Side-chain changes in a nanobody designed against a BolA family protein

The target is a BolA family transcriptional regulator from Burkholderiales, and the sequence used may represent one domain of the protein.

Target sequence: MNTLAITAPNMEQRLREKLTPTALQVLDESHAHDGHAGANGTGFGTHFRVRIASPMFTGLPRVRQHRLVYDALQEFIDRGAHAIAIEIL

The binder is a nanobody (VHH) of 113 residues, whose three variable loops are called CDR1, CDR2 and CDR3.

Starting design: QVQLQESGGGLVQAGGSLRLSCAASGNTSRFNDVGWYRQAPGKEREFVAAIFRSGIGFYADSVKGRFTISRDNAKNTVYLQMNSLKPEDTAVYYCASDDGRYWGQGTQVTVSS

In silico complex, binder last:
Amino acid sequence: MNTLAITAPNMEQRLREKLTPTALQVLDESHAHDGHAGANGTGFGTHFRVRIASPMFTGLPRVRQHRLVYDALQEFIDRGAHAIAIEIL
Amino acid sequence: QVQLQESGGGLVQAGGSLRLSCAASGNTSRFNDVGWYRQAPGKEREFVAAIFRSGIGFYADSVKGRFTISRDNAKNTVYLQMNSLKPEDTAVYYCASDDGRYWGQGTQVTVSS
């Protein structure tokens, strides 16, 4: 059972489960950064962009909003998704 | 209580570079994730960049590709390397704790055209 492949759909599912977003898009940008294979030469750390709005962000400083998104994706980050750009909508 | 102090501001010509520092003292156990903000005269304070204790950084769109945030946890210090500066980067720059409770007094950055 491969429920934790490092993919945009799996990351979207995790973010929906953890942050109840009102808007969400995860983009795999590995090719835009000269591809995962070429960007840093490791074969790891594919590049993703997360665009997200969530009621859980209300009242939080921007640093805390980023922390919530990053923590929600921690398991993916631990497995190698290390280049995550976060856009708070 | 943690106390934050910014340094490294100054006058620089457009296209130039500056490196800001945010040094923490006092109860540095509260110096975890750190944010940089800036405020130009007559404008609202705006987010510039943040860094997690782990060293992962995030940036406002207006500074991506030009600014780099980093940290030295052994020195309880966060750095903001600012390259390719533009007149619109002119502002007082503040570092702040992740909960927004503790702020430095700010350091002036002035970019002349």
């Amino acid at each position: 059972m491969n429920t934790l492949a490092i993919t945009a759909p799996n990351m979207e599912q995790r973010l929906r489960e953890k942050l109840t977003p009102t808007a969400l898009q995860v983009l795999d940008e590995s090719h835009a950064h000269d591809g995962h294979a070429g960007a840093n030469g490791t074969g790891f750390g594919t590049h993703f962009r997360v665009r997200i709005a969530s009621p859980m962000f209300t009242g939080l400083p921007r640093v805390r909003q980023h922390r919530l998104v990053y923590d929600a994706l921690q398991e993916f980050i631990d497995r190698g998704a290390h280049a995550i750009a976060i856009e708070i909508l | 209580q943690v106390q934050l102090q910014e340094s490294g501001g100054g006058l620089v010509q457009a296209g130039g570079s500056l490196r800001l520092s945010c040094a923490a003292s006092g109860n540095t156990s509260r110096f975890n994730d750190v944010g940089w903000y800036r405020q130009a005269p007559g404008k609202e304070r705006e987010f510039v960049a943040a860094i997690f204790r782990s060293g992962i950084g995030f940036y406002a769109d207006s500074v991506k590709g030009r600014f780099t945030i980093s940290r030295d946890n052994a020195k309880n210090t966060v750095y903001l390397q600012m390259n390719s500066l533009k007149p619109e980067d002119t502002a007082v720059y503040y570092c702040a704790s992740d909960d927004g409770r503790y702020w430095g007094q700010g350091t002036q950055v002035t970019v002349s055209s």

The site on the target comprises a helical stretch (Arg62, Val63, Arg64, His66, Arg67 and Tyr70), the adjoining loop residue Pro61, and the strand residues Arg49, Ile84, Ile86 and Glu87. Residues are numbered sequentially along each chain, not by an antibody convention. Every structure and every verdict on binding here comes from computation, not measurement. Each mutant is compared with its parent, the best design up to that point.

1. The predicted affinity conferred by leucine in place of Phe52, in CDR2, trails that of the parent. The change trades an aromatic ring for a smaller, branched side chain. Neither design is placed reliably on the target, so no particular contact can be blamed.

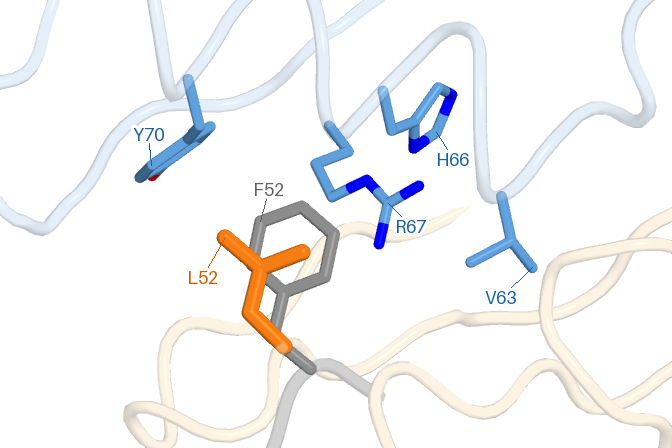
Leucine in place of Phe52 near the target's Val63, His66, Arg67 and Tyr70, with the old side chain gray, the new one orange and target residues blue. Only one of the repeated predictions is pictured each time, with dashes for its possible hydrogen bonds; only those that persist from model to model count as bonds in the text.

2. On this prediction, glutamate in place of Asp33 together with leucine in place of Gly35 would make binding weaker. These CDR1 changes lengthen an acidic side chain and add bulk where there was none. The binding position remains uncertain, and their effects cannot be separated.

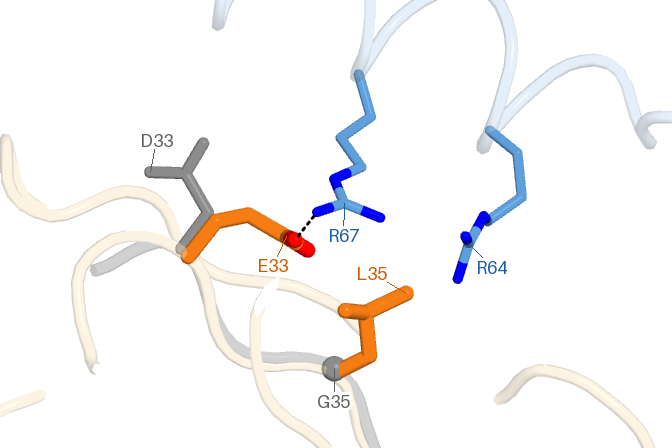
Glutamate in place of Asp33 and leucine in place of Gly35, with the target's Arg64 and Arg67 and the parent overlaid on the mutant.

3. When leucine is introduced in place of Phe58, in CDR2, predicted binding declines. Leucine keeps the hydrophobic character but lacks the flat face of the ring. There is no dependable model of the complex to show why that matters.

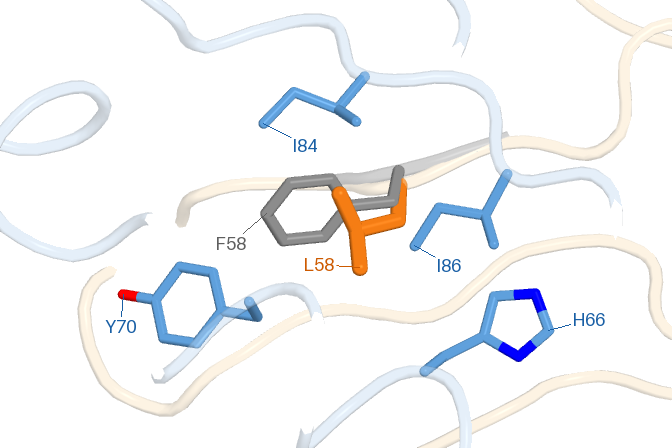
Leucine in place of Phe58, with the target's His66, Tyr70, Ile84 and Ile86 and the parent overlaid on the mutant.

4. Here glycine in place of Asp99, in CDR3, is examined. Modelled binding is diminished by it. The loop loses a negative charge and probably gains flexibility, but with the binder's orientation unresolved, neither effect can be established as the cause.

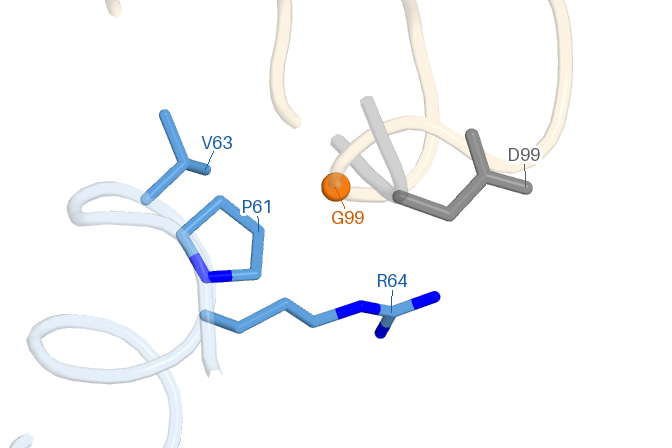
Glycine in place of Asp99, with the target's Pro61, Val63 and Arg64.

5. According to the structural model, isoleucine in place of Phe58 decreases binding. Isoleucine branches closer to the backbone than leucine and is likewise no improvement on the ring. The uncertain placement again leaves the result unexplained.

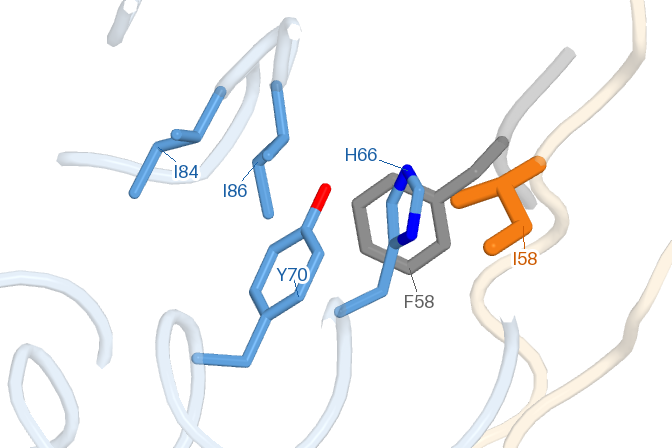
Isoleucine in place of Phe58, with the target's His66, Tyr70, Ile84 and Ile86.

6. The predicted affinity conferred by threonine in place of Val34, in CDR1, roughly equals that of the parent. Threonine preserves the shape of valine while exchanging a methyl group for a hydroxyl. Neither design docks convincingly, and the valine is retained.

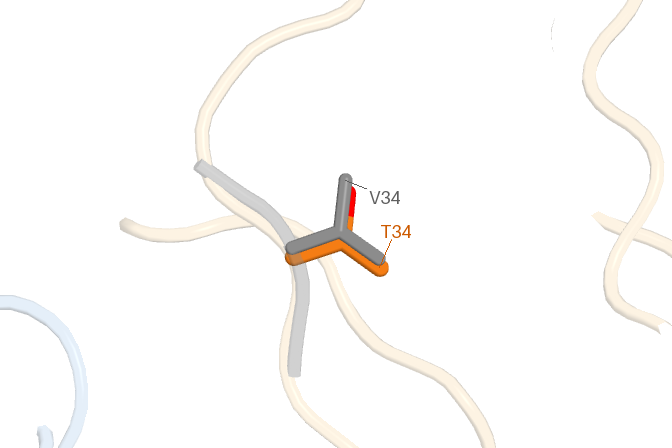
Threonine in place of Val34, with no target residue close enough to be drawn.

7. On this prediction, methionine in place of Phe58 would make binding weaker. A flexible hydrophobic chain thus falls short of phenylalanine, as both branched ones do. The pattern suggests a preference for the ring, although no reliable contacts support that reading.

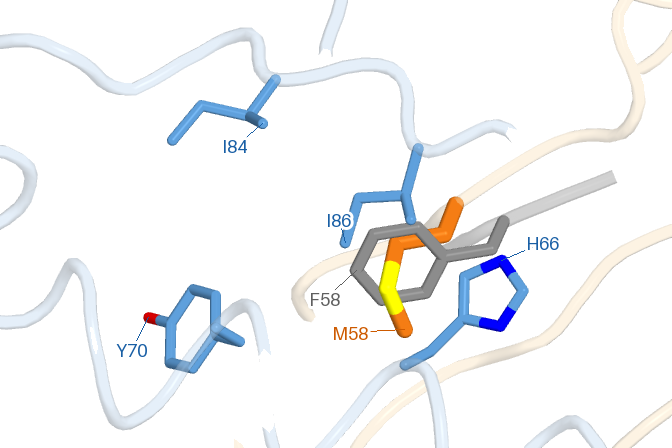
Methionine in place of Phe58, with the target's His66, Tyr70, Ile84 and Ile86.

8. When asparagine is introduced in place of Asp33, computed binding declines. The change removes a negative charge with little alteration in size. An acid could be useful against a site so rich in arginine, but the models are too uncertain to identify a partner.

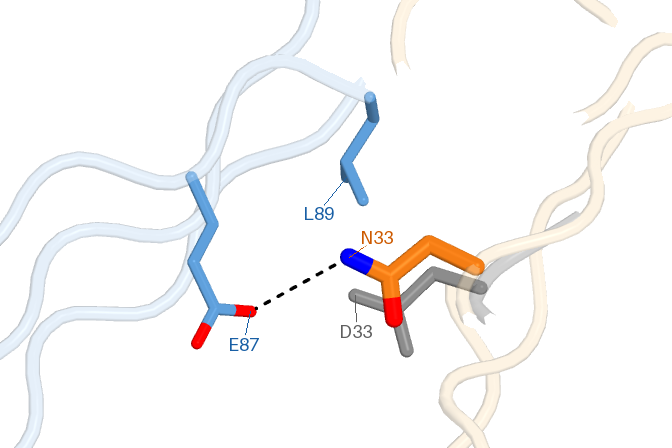
Asparagine in place of Asp33, with the target's Glu87 and Leu89 and the parent overlaid on the mutant.

9. Here lysine in place of Asp98, in CDR3, is examined. Predicted binding is diminished by it. Reversing the charge might bring repulsion from the target's arginines, though the binder still has no well-defined position. The starting design remains the parent.

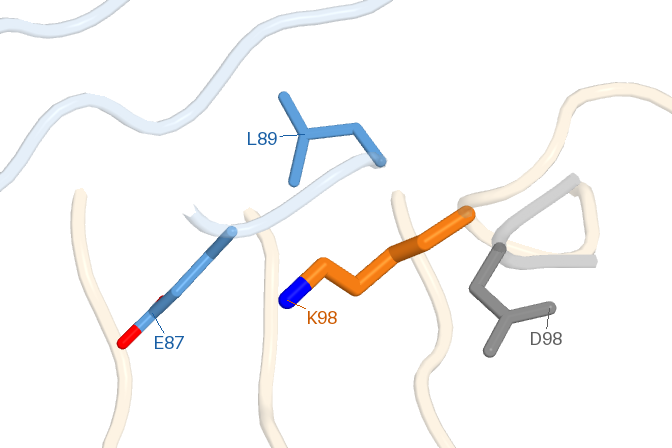
Lysine in place of Asp98, with the target's Glu87 and Leu89 and the parent overlaid on the mutant.

10. According to the structural model, leucine in place of Gly100, in CDR3, greatly increases binding. The complex now has a credible arrangement, in which Leu100 rests against the target's Pro61. The proline ring offers a nonpolar surface that glycine has no side chain to cover, and this contact plausibly anchors the loop. The mutant becomes the parent.

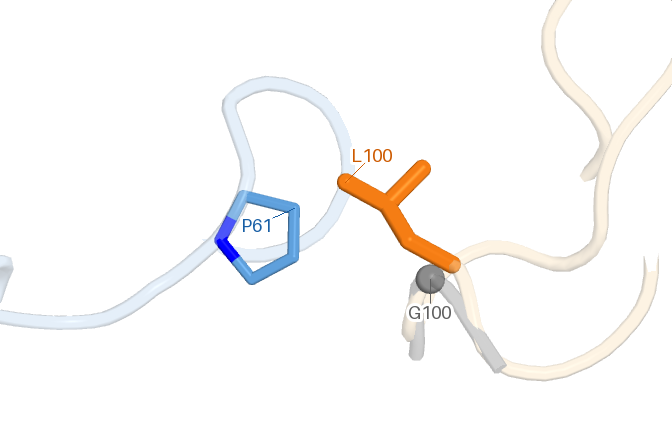
Leucine in place of Gly100, with the target's Pro61.

11. The predicted affinity conferred by leucine in place of Arg53, in CDR2, together with isoleucine in place of Leu100, trails that of the parent by a wide margin. In the parent, Arg53 only grazes the target's Arg67, while Leu100 lies against Pro61. The mutant loses its defined position altogether. Isoleucine may fit the proline poorly, or the loss of Arg53 may matter, but the pair cannot be disentangled. Neither change is kept.

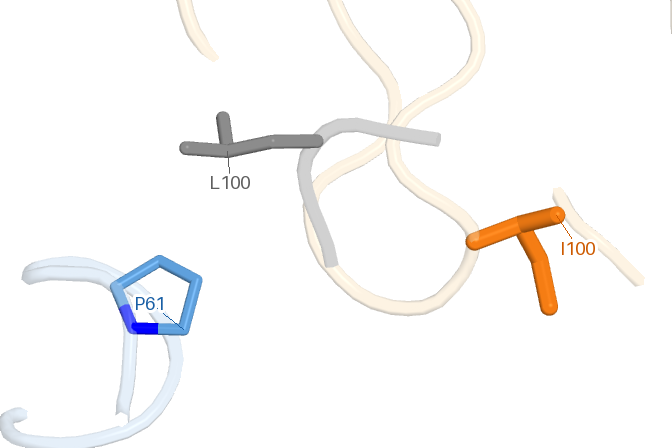
Isoleucine in place of Leu100, with the target's Pro61 and the mutant overlaid on the parent's pose.

12. On this prediction, glycine in place of Ala50, in CDR2, would make binding stronger. Both residues make only marginal contact with the target's Val63, so no new interaction accounts for the gain. Removing the methyl group may give Val63 or neighbouring binder side chains more room. Gly50 is carried forward.

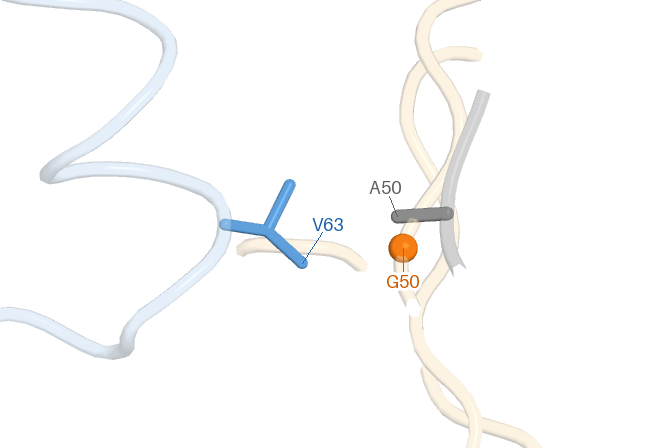
Glycine in place of Ala50, with the target's Val63.

13. When leucine in place of Phe52 and phenylalanine in place of Ile56 are introduced together into CDR2, predicted binding improves. Phe52 lies against the target's His66, Arg67 and Tyr70, whereas Leu52 keeps Arg67 and Tyr70 but gives up His66. At position 56, isoleucine contacts Tyr70, and phenylalanine extends that contact to the strand residues Ile84 and Ile86. The binder's Ser54 also gains a hydrogen bond to Tyr70. The larger ring seems well suited to this hydrophobic patch, and the smaller Leu52 may make room for it. Leucine alone was unfavourable in mutant 1, but in a different parent, so neither change can be credited separately. Both are carried forward.

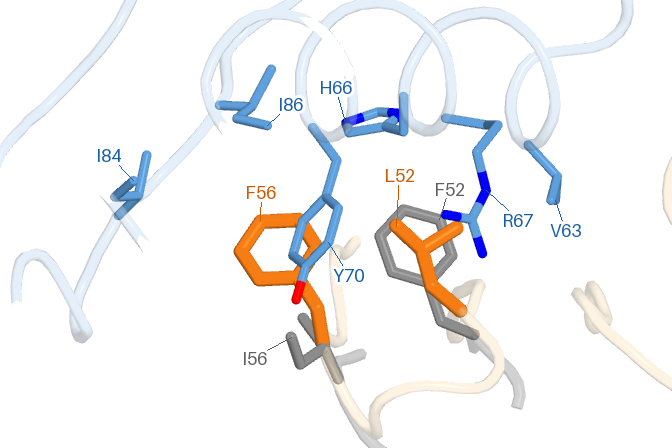
Leucine in place of Phe52 and phenylalanine in place of Ile56, with the target's Val63, His66, Arg67, Tyr70, Ile84 and Ile86.

14. Here glycine in place of Asn32, in CDR1, is examined. Modelled binding is essentially unaffected by it. Neither residue maintains contact with the target, which probably explains why the side chain can be removed at so little cost. The parent keeps its asparagine.

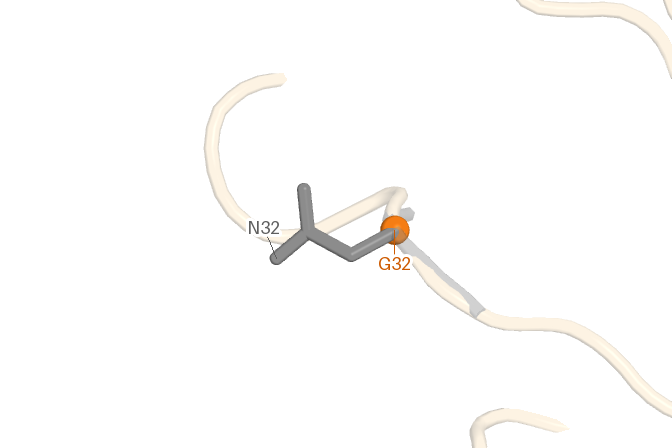
Glycine in place of Asn32, with no target residue close enough to be drawn.

15. According to the structural model, glycine in place of Leu100 greatly decreases binding. Close contact with the target's Pro61 dwindles to a slight touch. This reversal of mutant 10 indicates that the leucine remains important even after the gains in CDR2, and it is retained.

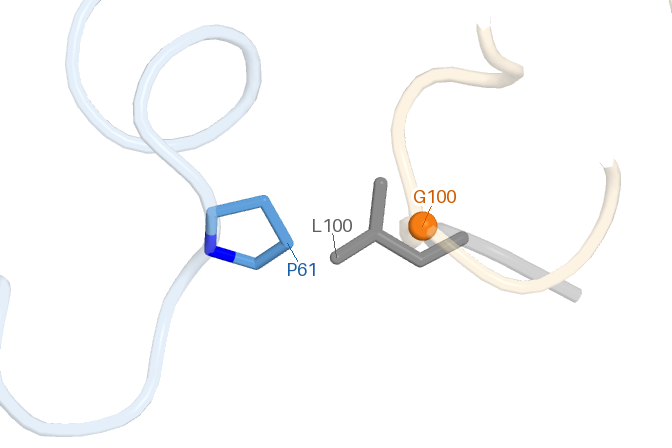
Glycine in place of Leu100, with the target's Pro61.

16. The predicted affinity conferred by leucine in place of Phe58 falls far below that of the current parent. Phenylalanine sits against the target's Val63 and His66, while leucine keeps His66 but exchanges Val63 for Arg62. Elsewhere, the binder's Asp33 comes to lie against Val63, its Ser54 against Tyr70, and the backbone of its Tyr59 forms a hydrogen bond to Arg62. These additions do not compensate. The broad ring probably fits between valine and histidine better than an aliphatic chain can, in keeping with mutants 3, 5 and 7.

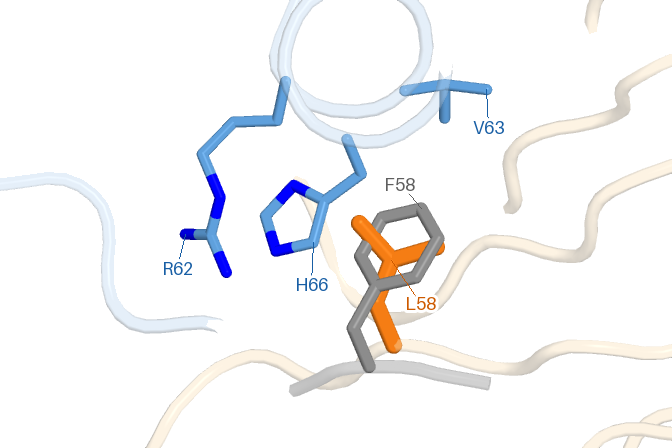
Leucine in place of Phe58, with the target's Arg62, Val63 and His66.

17. On this prediction, phenylalanine in place of Gly50 would make binding much weaker. Glycine just brushes the target's Val63, and with the ring present the binder can no longer be placed reliably. Crowding is the likely cause, since glycine is also favoured over alanine here. Gly50 stays.

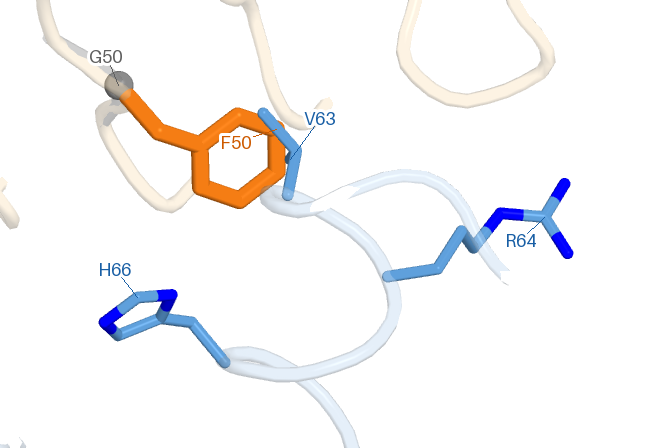
Phenylalanine in place of Gly50, with the target's Val63, Arg64 and His66 and the mutant overlaid on the parent's pose.

18. When leucine is introduced in place of Asp98, computed binding declines sharply. The aspartate lies against the target's Val63 and Arg64 and forms a salt bridge with the arginine, whereas the mutant has no dependable position. Leucine is of broadly similar size but cannot pair with a positive charge. Together with the result for lysine in mutant 9, this suggests that the position needs an acid.

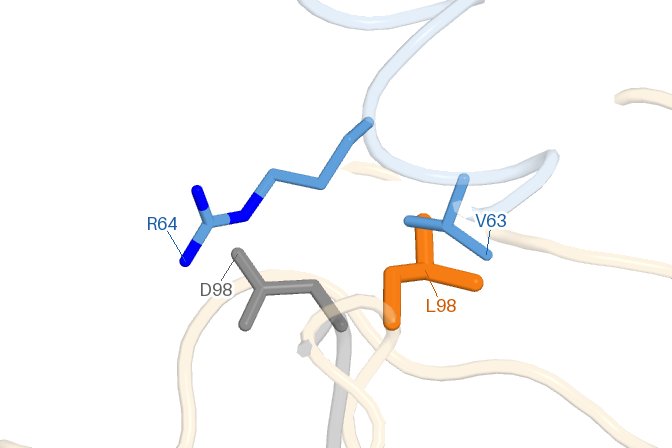
Leucine in place of Asp98, with the target's Val63 and Arg64 and the mutant overlaid on the parent's pose.

The best design overall is mutant 13, which differs from the start by Gly50, Leu52, Phe56 and Leu100. Its predicted binding is far better than that of the starting design, although the modelled interface carries only moderate confidence.

Final design: QVQLQESGGGLVQAGGSLRLSCAASGNTSRFNDVGWYRQAPGKEREFVAGILRSGFGFYADSVKGRFTISRDNAKNTVYLQMNSLKPEDTAVYYCASDDLRYWGQGTQVTVSS

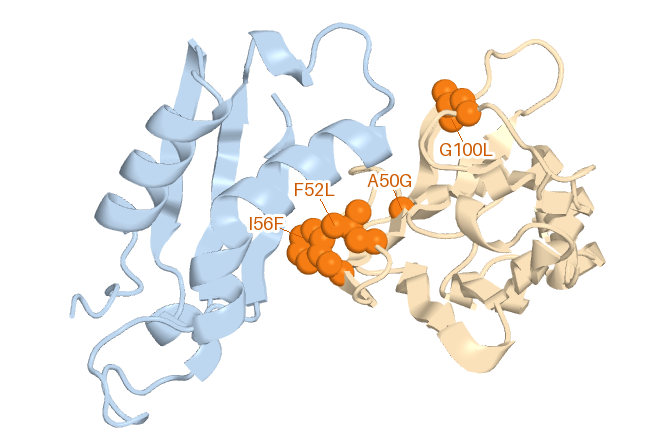
The whole final complex, with the target pale blue, the binder pale orange and the side chains that differ from the start as orange spheres.

For this target, the predictions favour a binder that covers the nonpolar surfaces along the helix and pairs acids with its arginines. In CDR3, the best-supported features are leucine at position 100, against the target's Pro61, and aspartate at 98, paired with Arg64. In CDR2, they favour phenylalanine at 58 against Val63 and His66, and glycine at 50, where space appears scarce. Leu52 and Phe56 are favoured as a pair, covering Arg67, Tyr70, Ile84 and Ile86, with Ser54 hydrogen-bonded to Tyr70. The binder's Asp33 forms a salt bridge with Arg67 in the final model. In the framework, Phe47 contacts the target's Arg62 and Lys64 lies near the like-charged Arg49, but neither binder position was varied.

The predictions argue against bulk at position 50, an aliphatic replacement for the ring at 58, removal of the side chain at 100, and loss of the acid at 98. The same caution applies more weakly to the acids at 33 and 99, which were changed only while the binder's placement was uncertain.